Designing a minibinder against major sperm protein

How does a small helical protein hold on to a surface that mixes positive charges, exposed backbone and greasy side chains? This site on major sperm protein from Strongyloidoidea poses that problem: covering a hydrophobic patch is generally favorable, but polar groups that lose their water need new partners.

The target sequence is: MTNGLSNDNIINRNNEKPVTDGAFPPHVMENNFMLSIEPNLTEKIYFKGSMDKKITTVLTITNKDDYRQAFKVKCSKNETFKIRPSYGALQHAEKAKISITYIPTENFEQEVSRHHFGIFHIPCSEGAHSLAIWETHYGPAQGSLRLKIEFQEEDIE

The starting binder, 64 residues long, is: MSKEDEKLFDEIIEAYMNIPGGPVSDDMYQVKKSLDQGKITPEVAKAVMKELEAERKLDLEQEQ

Predicted complex (target, then binder):
Amino acid sequence: MTNGLSNDNIINRNNEKPVTDGAFPPHVMENNFMLSIEPNLTEKIYFKGSMDKKITTVLTITNKDDYRQAFKVKCSKNETFKIRPSYGALQHAEKAKISITYIPTENFEQEVSRHHFGIFHIPCSEGAHSLAIWETHYGPAQGSLRLKIEFQEEDIE
Amino acid sequence: MSKEDEKLFDEIIEAYMNIPGGPVSDDMYQVKKSLDQGKITPEVAKAVMKELEAERKLDLEQEQ
């Protein structure tokens, strides 16, 4: 691959190839998803409008865990969906609004049923920056949730 | 779409979406480890690396 990936983290990590269990990524032993999602529509995210047009929808997430949680929201098709913010941290009961914008891309309509969003969270200490926490995290998240993608046409009436 | 194409898409999506986060260099290590263990093909590994690069770019834009 091109463009100098600076591998300072690799140097600080054990440069030896073997690691403990070696699973990629390790299967979660138990999923403990502790965020609530609004709107809570059967683990789906809805985009109201035509797939020919840019559409923005909002999720509100709340941390139900007693400990501060770093979160990350990602999509299986990064070209098509812009997520802002895609990471952050929430104290107990704190909320974040996640804005997700669909951007029409070539051939996405044929693939949409195969794509989804993932929401992940891990505990993080009070002073830690959430992106830095994710950049140093190895292994499975404390909790994860997948959201299927639905488009609802406006022209029903 | 053929069954072969559907399987490839599903494999790429599953491999990428099972990586919650981490530094780009560590993500590359995890992909290489899975490739060496025969859990993914070179084609899947390449596609996952492409999506990891896109994700990292988006994350950095938010730090601005």

All structures here are computed, so every effect on binding is a prediction, not a measurement. At the start, the binder's first helix lies against target Lys74, Ser76 and Arg114, the following loop meets target Trp134, and the third helix reaches target Asn78 and Tyr87. Each candidate makes one change to the parent sequence, meaning the best design so far.

What happens on changing Leu58 to Gln in the binder's third helix? The candidate ranks better and becomes the parent sequence. Leucine rests against target Asn78 and Lys82, whereas glutamine, in a shifted pose, lies against target Ile83 and hydrogen bonds to its backbone. An amide probably suits this spot because it can satisfy an exposed backbone group, which a hydrocarbon cannot.

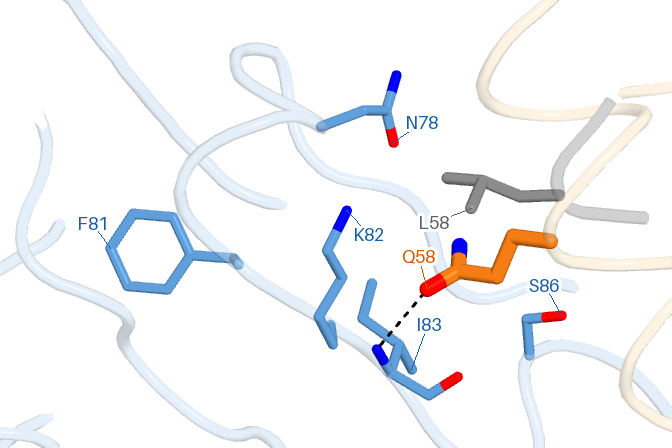
Binder Leu58 to Gln, with the old side chain in gray, the new one in orange, and target Asn78, Lys82, Ile83 and their neighbors in blue. Here and below, any dashes link polar atoms that lie close in one sampled model; only those that persist from model to model count as bonds in the text.

How does the neighboring change, Asp59 to Leu, fare? It comes out far behind in the prediction. Aspartate forms a salt bridge with target Lys72 and a hydrogen bond with Ser86. As the pose shifts, leucine keeps contact with target Tyr87 and adds Leu131, but in this parent the extra packing apparently cannot repay the lost polar bonds.

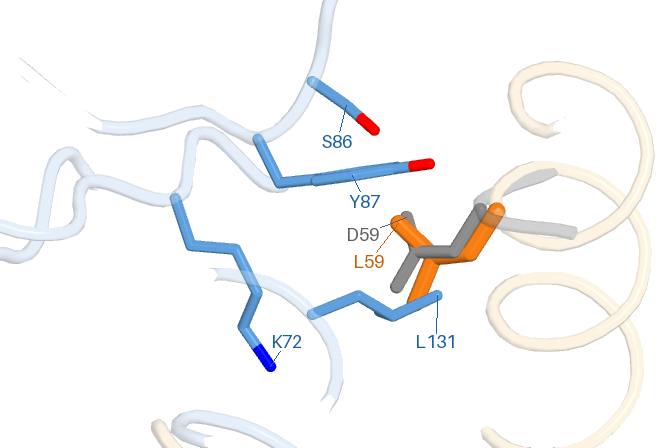
Binder Asp59 to Leu, beside target Lys72, Ser86, Tyr87 and Leu131.

What about Glu55 to Gln, one turn earlier? This candidate is predicted to bind more weakly. Glutamate pairs with both Lys72 and Lys74 of the target, while glutamine only leans on Lys74 in an altered pose. The two side chains are nearly the same shape, which points to the negative charge as the useful feature.

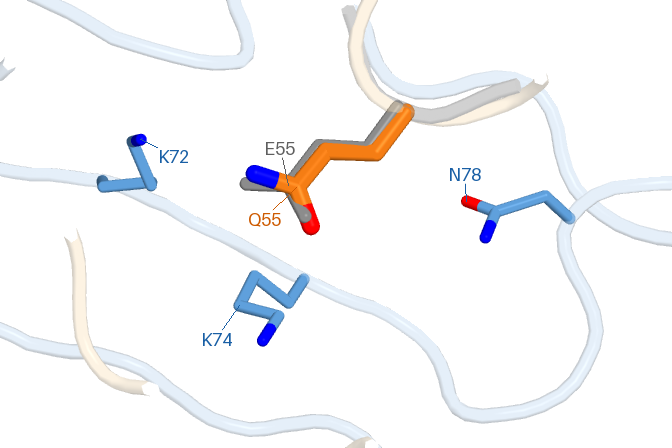
Binder Glu55 to Gln, with target Lys72, Lys74 and Asn78.

In the binder's loop, what does Gly22 to Met do? It ranks far worse. Glycine makes a backbone-to-backbone hydrogen bond with target Trp134, but the methionine variant cannot be placed reliably on the target. Such a close backbone approach may depend on glycine's small size and flexibility.

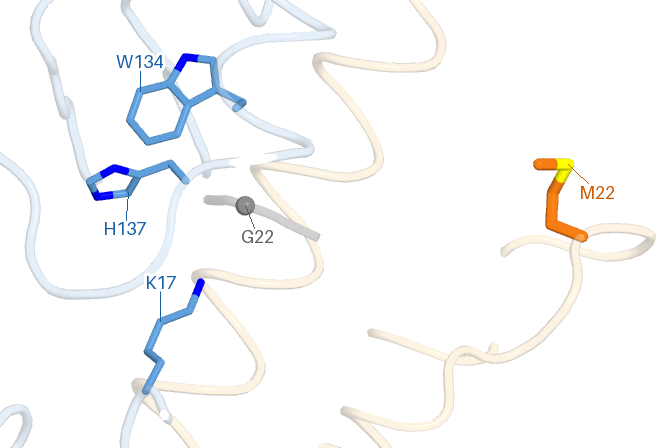
Binder Gly22 to Met, overlaid on the parent's pose near target Lys17, Trp134 and His137.

And Asp10 to Arg, in the first helix? The result is far inferior by the score. Aspartate forms a salt bridge with target Arg114, and with arginine in its place the modelling finds no trustworthy arrangement of the complex. A likely cause is that an attraction has become a repulsion between positive charges.

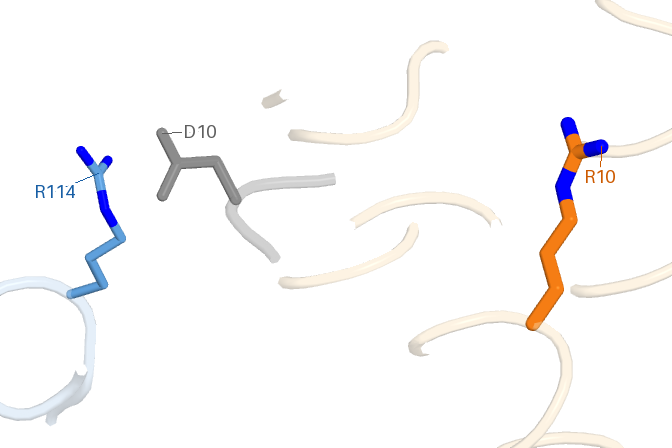
Binder Asp10 to Arg, overlaid on the parent's pose beside target Arg114.

Back on the third helix, how does Glu51 to Trp compare? It ranks about the same, so the parent sequence stays. Glutamate's hydrogen bonds with target Asn78 disappear, and tryptophan only grazes target Ser76. The shifted pose may compensate, since binder Gln58 now meets target Asn78 and binder Gln62 bonds to the backbone of target Ile83.

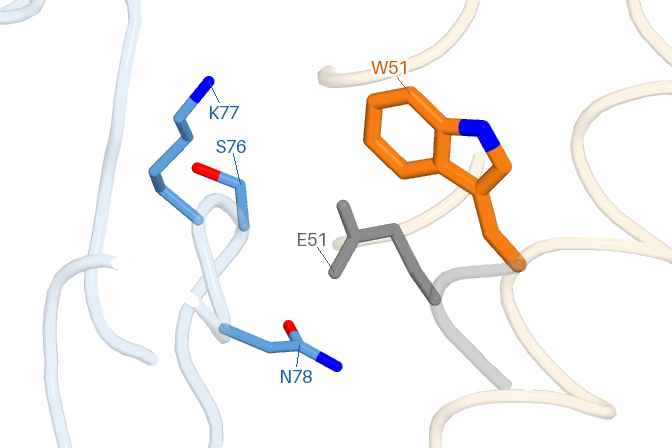
Binder Glu51 to Trp, with target Ser76, Lys77 and Asn78.

What if the change is Glu51 to Ile? This one comes out behind in the prediction. Isoleucine also gives up the hydrogen bonds, making only glancing contact with target Ser76 and Asn78. Here the shift also takes binder Met17 off target Lys74, so the difference from tryptophan may lie in how the rest of the interface settles.

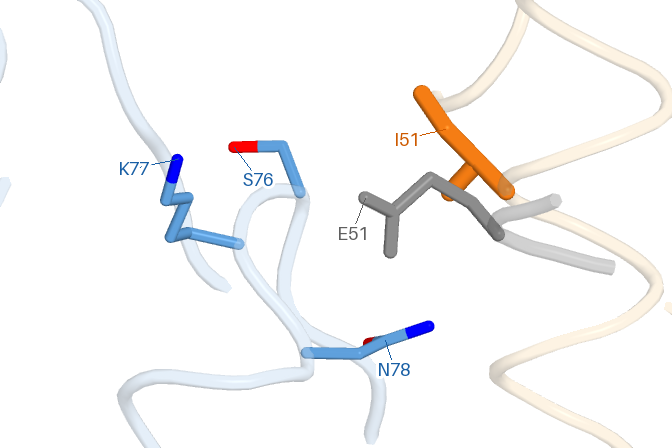
Binder Glu51 to Ile, with target Ser76, Lys77 and Asn78.

On the second helix, what comes of Ser34 to Leu? The candidate is predicted to bind more tightly, and the change is carried forward. Serine scarcely reaches target Thr20, whereas leucine sits against target Ile10, plausibly a good hydrophobic match. The binder also moves: its Gly21 and Asp26 engage target Arg13 and its Gly22 bonds to the backbone of target His137, while its Glu6 and Ile13 leave target Arg114.

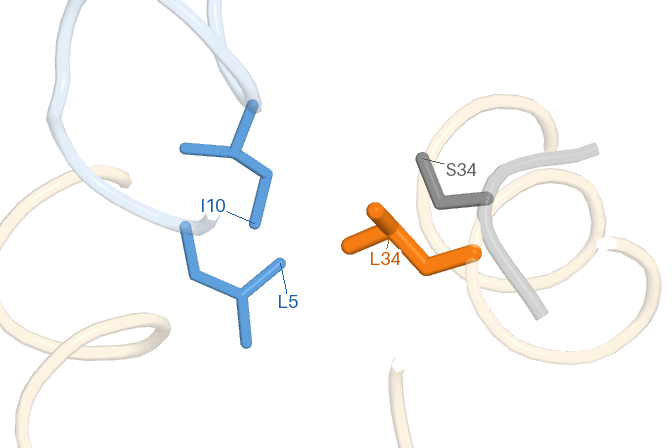
Binder Ser34 to Leu near target Leu5 and Ile10, with the old binder overlaid on the new pose.

Returning to the loop, where does Gly22 to Asn land? It is inferior by the score. Asparagine keeps the backbone bond to target Trp134 but loses the one to His137, and binder Pro20 loses its bond to target Lys72. Salt bridges gained from binder Glu55 and Asp59 to that lysine seem not to make up for this. As with methionine, a side chain here appears to disturb the loop.

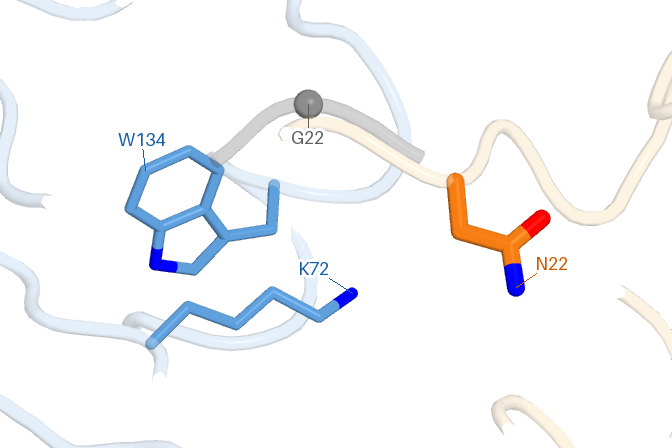
Binder Gly22 to Asn near target Lys72 and Trp134, with the old binder overlaid on the new pose.

What is the effect of Ile19 to Leu, at the start of that loop? Predicted binding is far weaker. Leucine retains the backbone hydrogen bond to target Lys74 but not isoleucine's packing against target Ile11 and Arg13. The pose moves, and binder Pro20 loses its contacts with target Lys72, Trp134 and Ala141. Merely moving a branch in the side chain seems enough to unseat the neighboring proline.

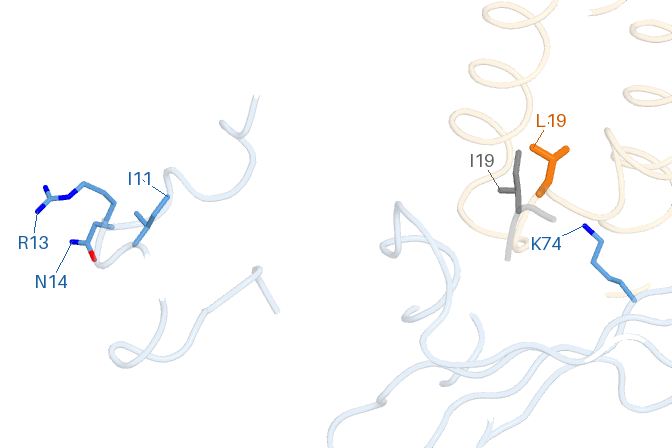
Binder Ile19 to Leu, with target Ile11, Arg13, Asn14 and Lys74.

How does the third helix take Gln58 to Ile? The candidate ranks worse. Isoleucine touches target Asn78, much as the original leucine does, and the bond to the backbone of target Ile83 is gone. Several hydrogen bonds from the binder's loop also vanish as the pose changes. Both hydrophobic residues tried here trail glutamine, supporting a role for its amide.

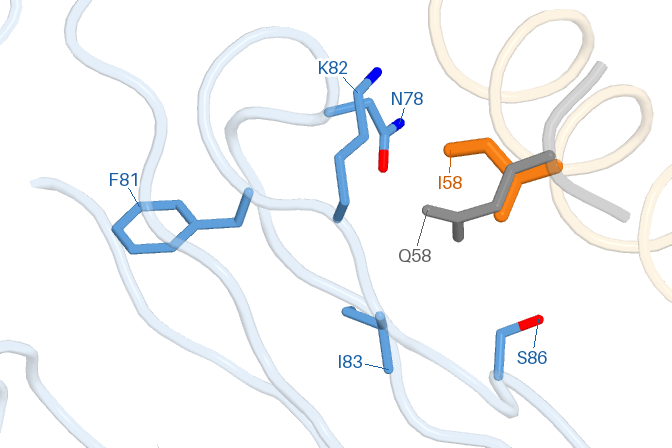
Binder Gln58 to Ile, near target Asn78, Lys82 and Ile83.

One turn along, what does Gln62 to Glu bring? It comes out about level in the prediction and is not kept. Glutamate still lies against target Pro85 and Tyr87 and hydrogen bonds with Ser86, which suggests that either polar side chain can serve. Elsewhere, binder Glu55 gains a salt bridge with target Lys72, while contacts with target Arg13 are lost.

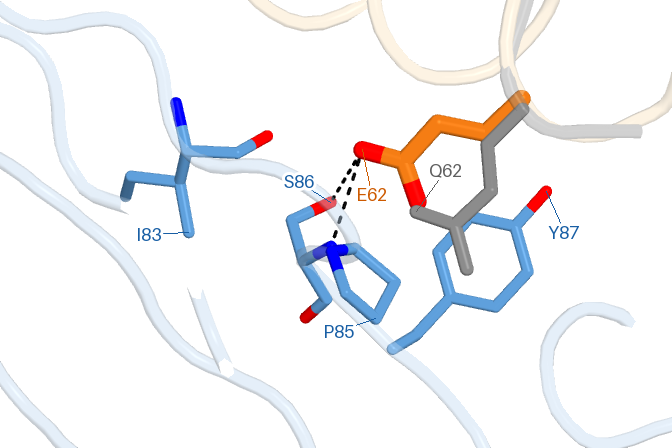
Binder Gln62 to Glu, with target Ile83, Pro85, Ser86 and Tyr87.

What about Asp59 to Ile on the same helix? It is far inferior by the score. In this parent, aspartate hydrogen bonds to target Ser86 and holds target Tyr87 through packing and a backbone bond. Isoleucine trades all of that for contact with target Leu131, and the displaced binder lifts its Pro20 off target Trp134 and Ala141. Either loss could contribute.

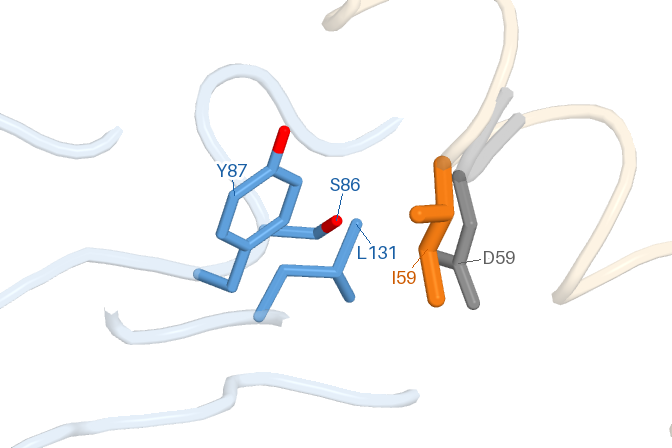
Binder Asp59 to Ile, with target Ser86, Tyr87 and Leu131.

How does the loop respond to Ile19 to Asn? This candidate comes out ahead in the prediction and becomes the parent sequence. Like leucine, asparagine keeps the backbone bond to target Lys74 and gives up target Ile11 and Arg13. In this shifted pose, however, binder Pro20 loses only target Ala141, and binder Glu51 gains a salt bridge with target Lys77, though it also nears the negative Glu79. The local contacts do not explain the gain, which may come from the repositioning.

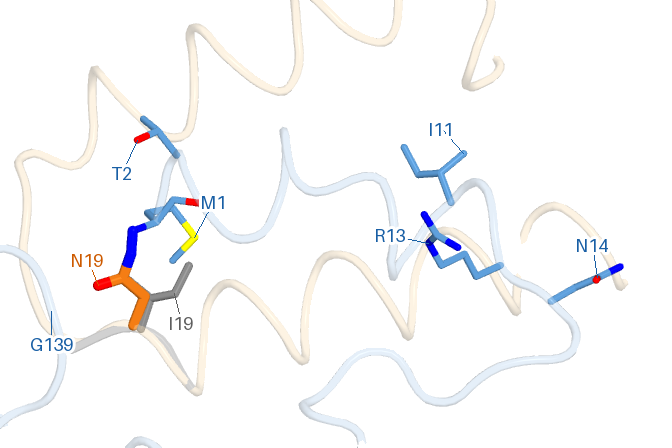
Binder Ile19 to Asn, near target Ile11, Arg13, Asn14 and Gly139.

Two residues on, what follows from Gly21 to Lys? It ranks far worse. Both residues merely brush target Trp134 and His137, but the pose changes and backbone hydrogen bonds break on either side, from binder Pro20 to target Lys72 and from binder Gly22 to target Trp134. This glycine probably matters by allowing the loop its shape.

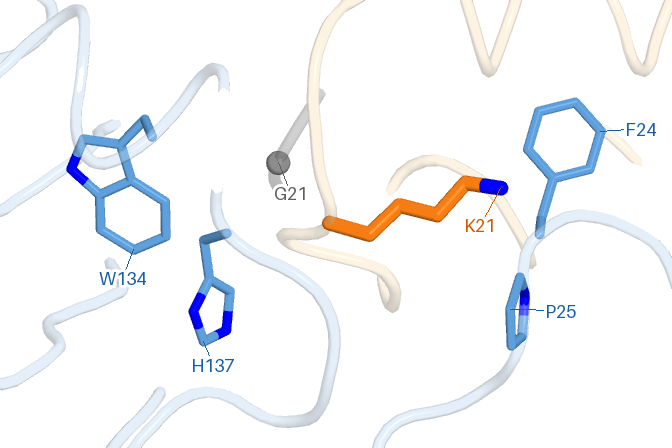
Binder Gly21 to Lys, with target Phe24, Pro25, Trp134 and His137.

What does Asp59 to Ile do in the current parent sequence? It is superior by the score, and the change is kept. Aspartate here contacts only target Tyr87, having no bond to Lys72 or Ser86. Isoleucine packs against both Tyr87 and Leu131 of the target, although the shift costs binder Glu63 a hydrogen bond to target His129. The parent in which this same change ranks far worse differs only at position 19. Asn19 seems to favor a pose where aspartate has little polar work left to do, so hydrophobic packing becomes a good trade.

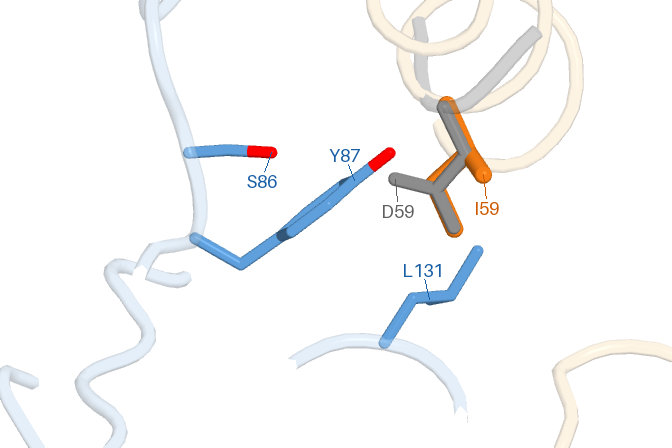
Binder Asp59 to Ile, beside target Ser86, Tyr87 and Leu131.

On the first helix, how does Glu11 to Leu fare? It is predicted to bind far more weakly. Glutamate hardly meets target Asn3, and leucine finds no consistent partner, yet the binder adopts a different pose. The direct contacts do not account for so large an effect.

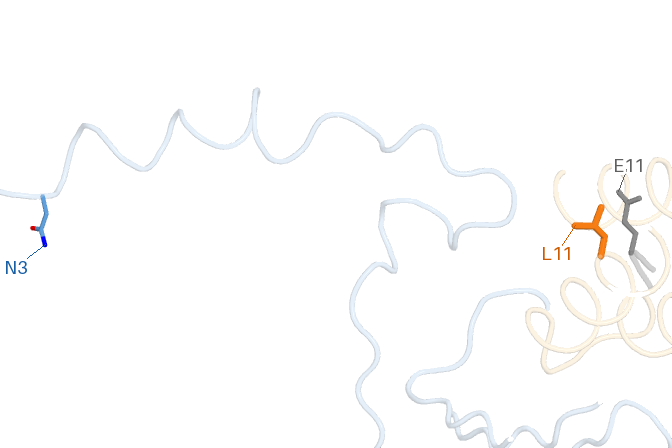
Binder Glu11 to Leu, with target Asn3.

The best design overall combines Leu58 to Gln, Ser34 to Leu, Ile19 to Asn and Asp59 to Ile. It ranks far better than the start, and its interface is predicted with confidence.

Its sequence is: MSKEDEKLFDEIIEAYMNNPGGPVSDDMYQVKKLLDQGKITPEVAKAVMKELEAERKQILEQEQ

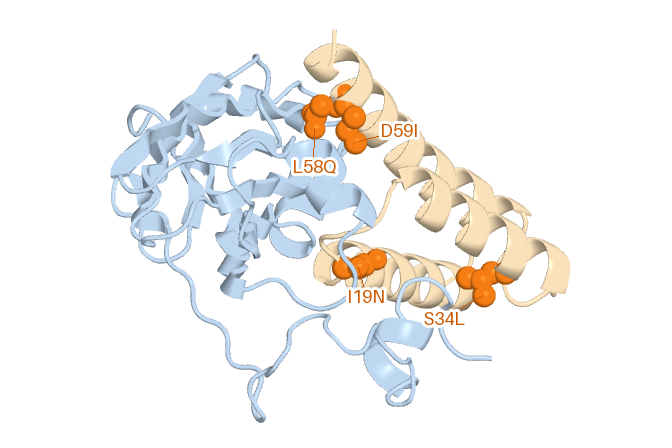
The whole final complex, with the target in pale blue, the binder in pale orange and the side chains that differ from the start as orange spheres.

What, then, does this target want? The predictions favor acidic binder residues facing its basic ones: Asp10 at target Arg114, Glu14 at Arg146 and Glu51 at Lys77. Binder Glu55 also outranks glutamine where tested, although its salt bridges are absent from the final model. Hydrophobic contact comes from binder Met17 near target Phe117, binder Pro20 against target Phe120 and Trp134, and binder Ile59 against target Tyr87 and Leu131. The roles of Glu14, Met17 and Pro20 rest on modelled contacts alone, since no candidate changes them.

Along the target's exposed backbone, the predictions favor hydrogen bonding partners, with glutamine at binder position 58 and glutamine or glutamate at 62. They prefer asparagine at 19, glycine at 21 and 22, and leucine at 34, though that leucine's target contact does not persist in the final model. They argue against a positive charge at 10, leucine at 11 or 19, isoleucine at 51 or 58, and added side chains on the loop glycines. At 59, a hydrophobic residue is favored only once the aspartate side chain has lost its polar partners, so a change is best judged in the sequence that will carry it.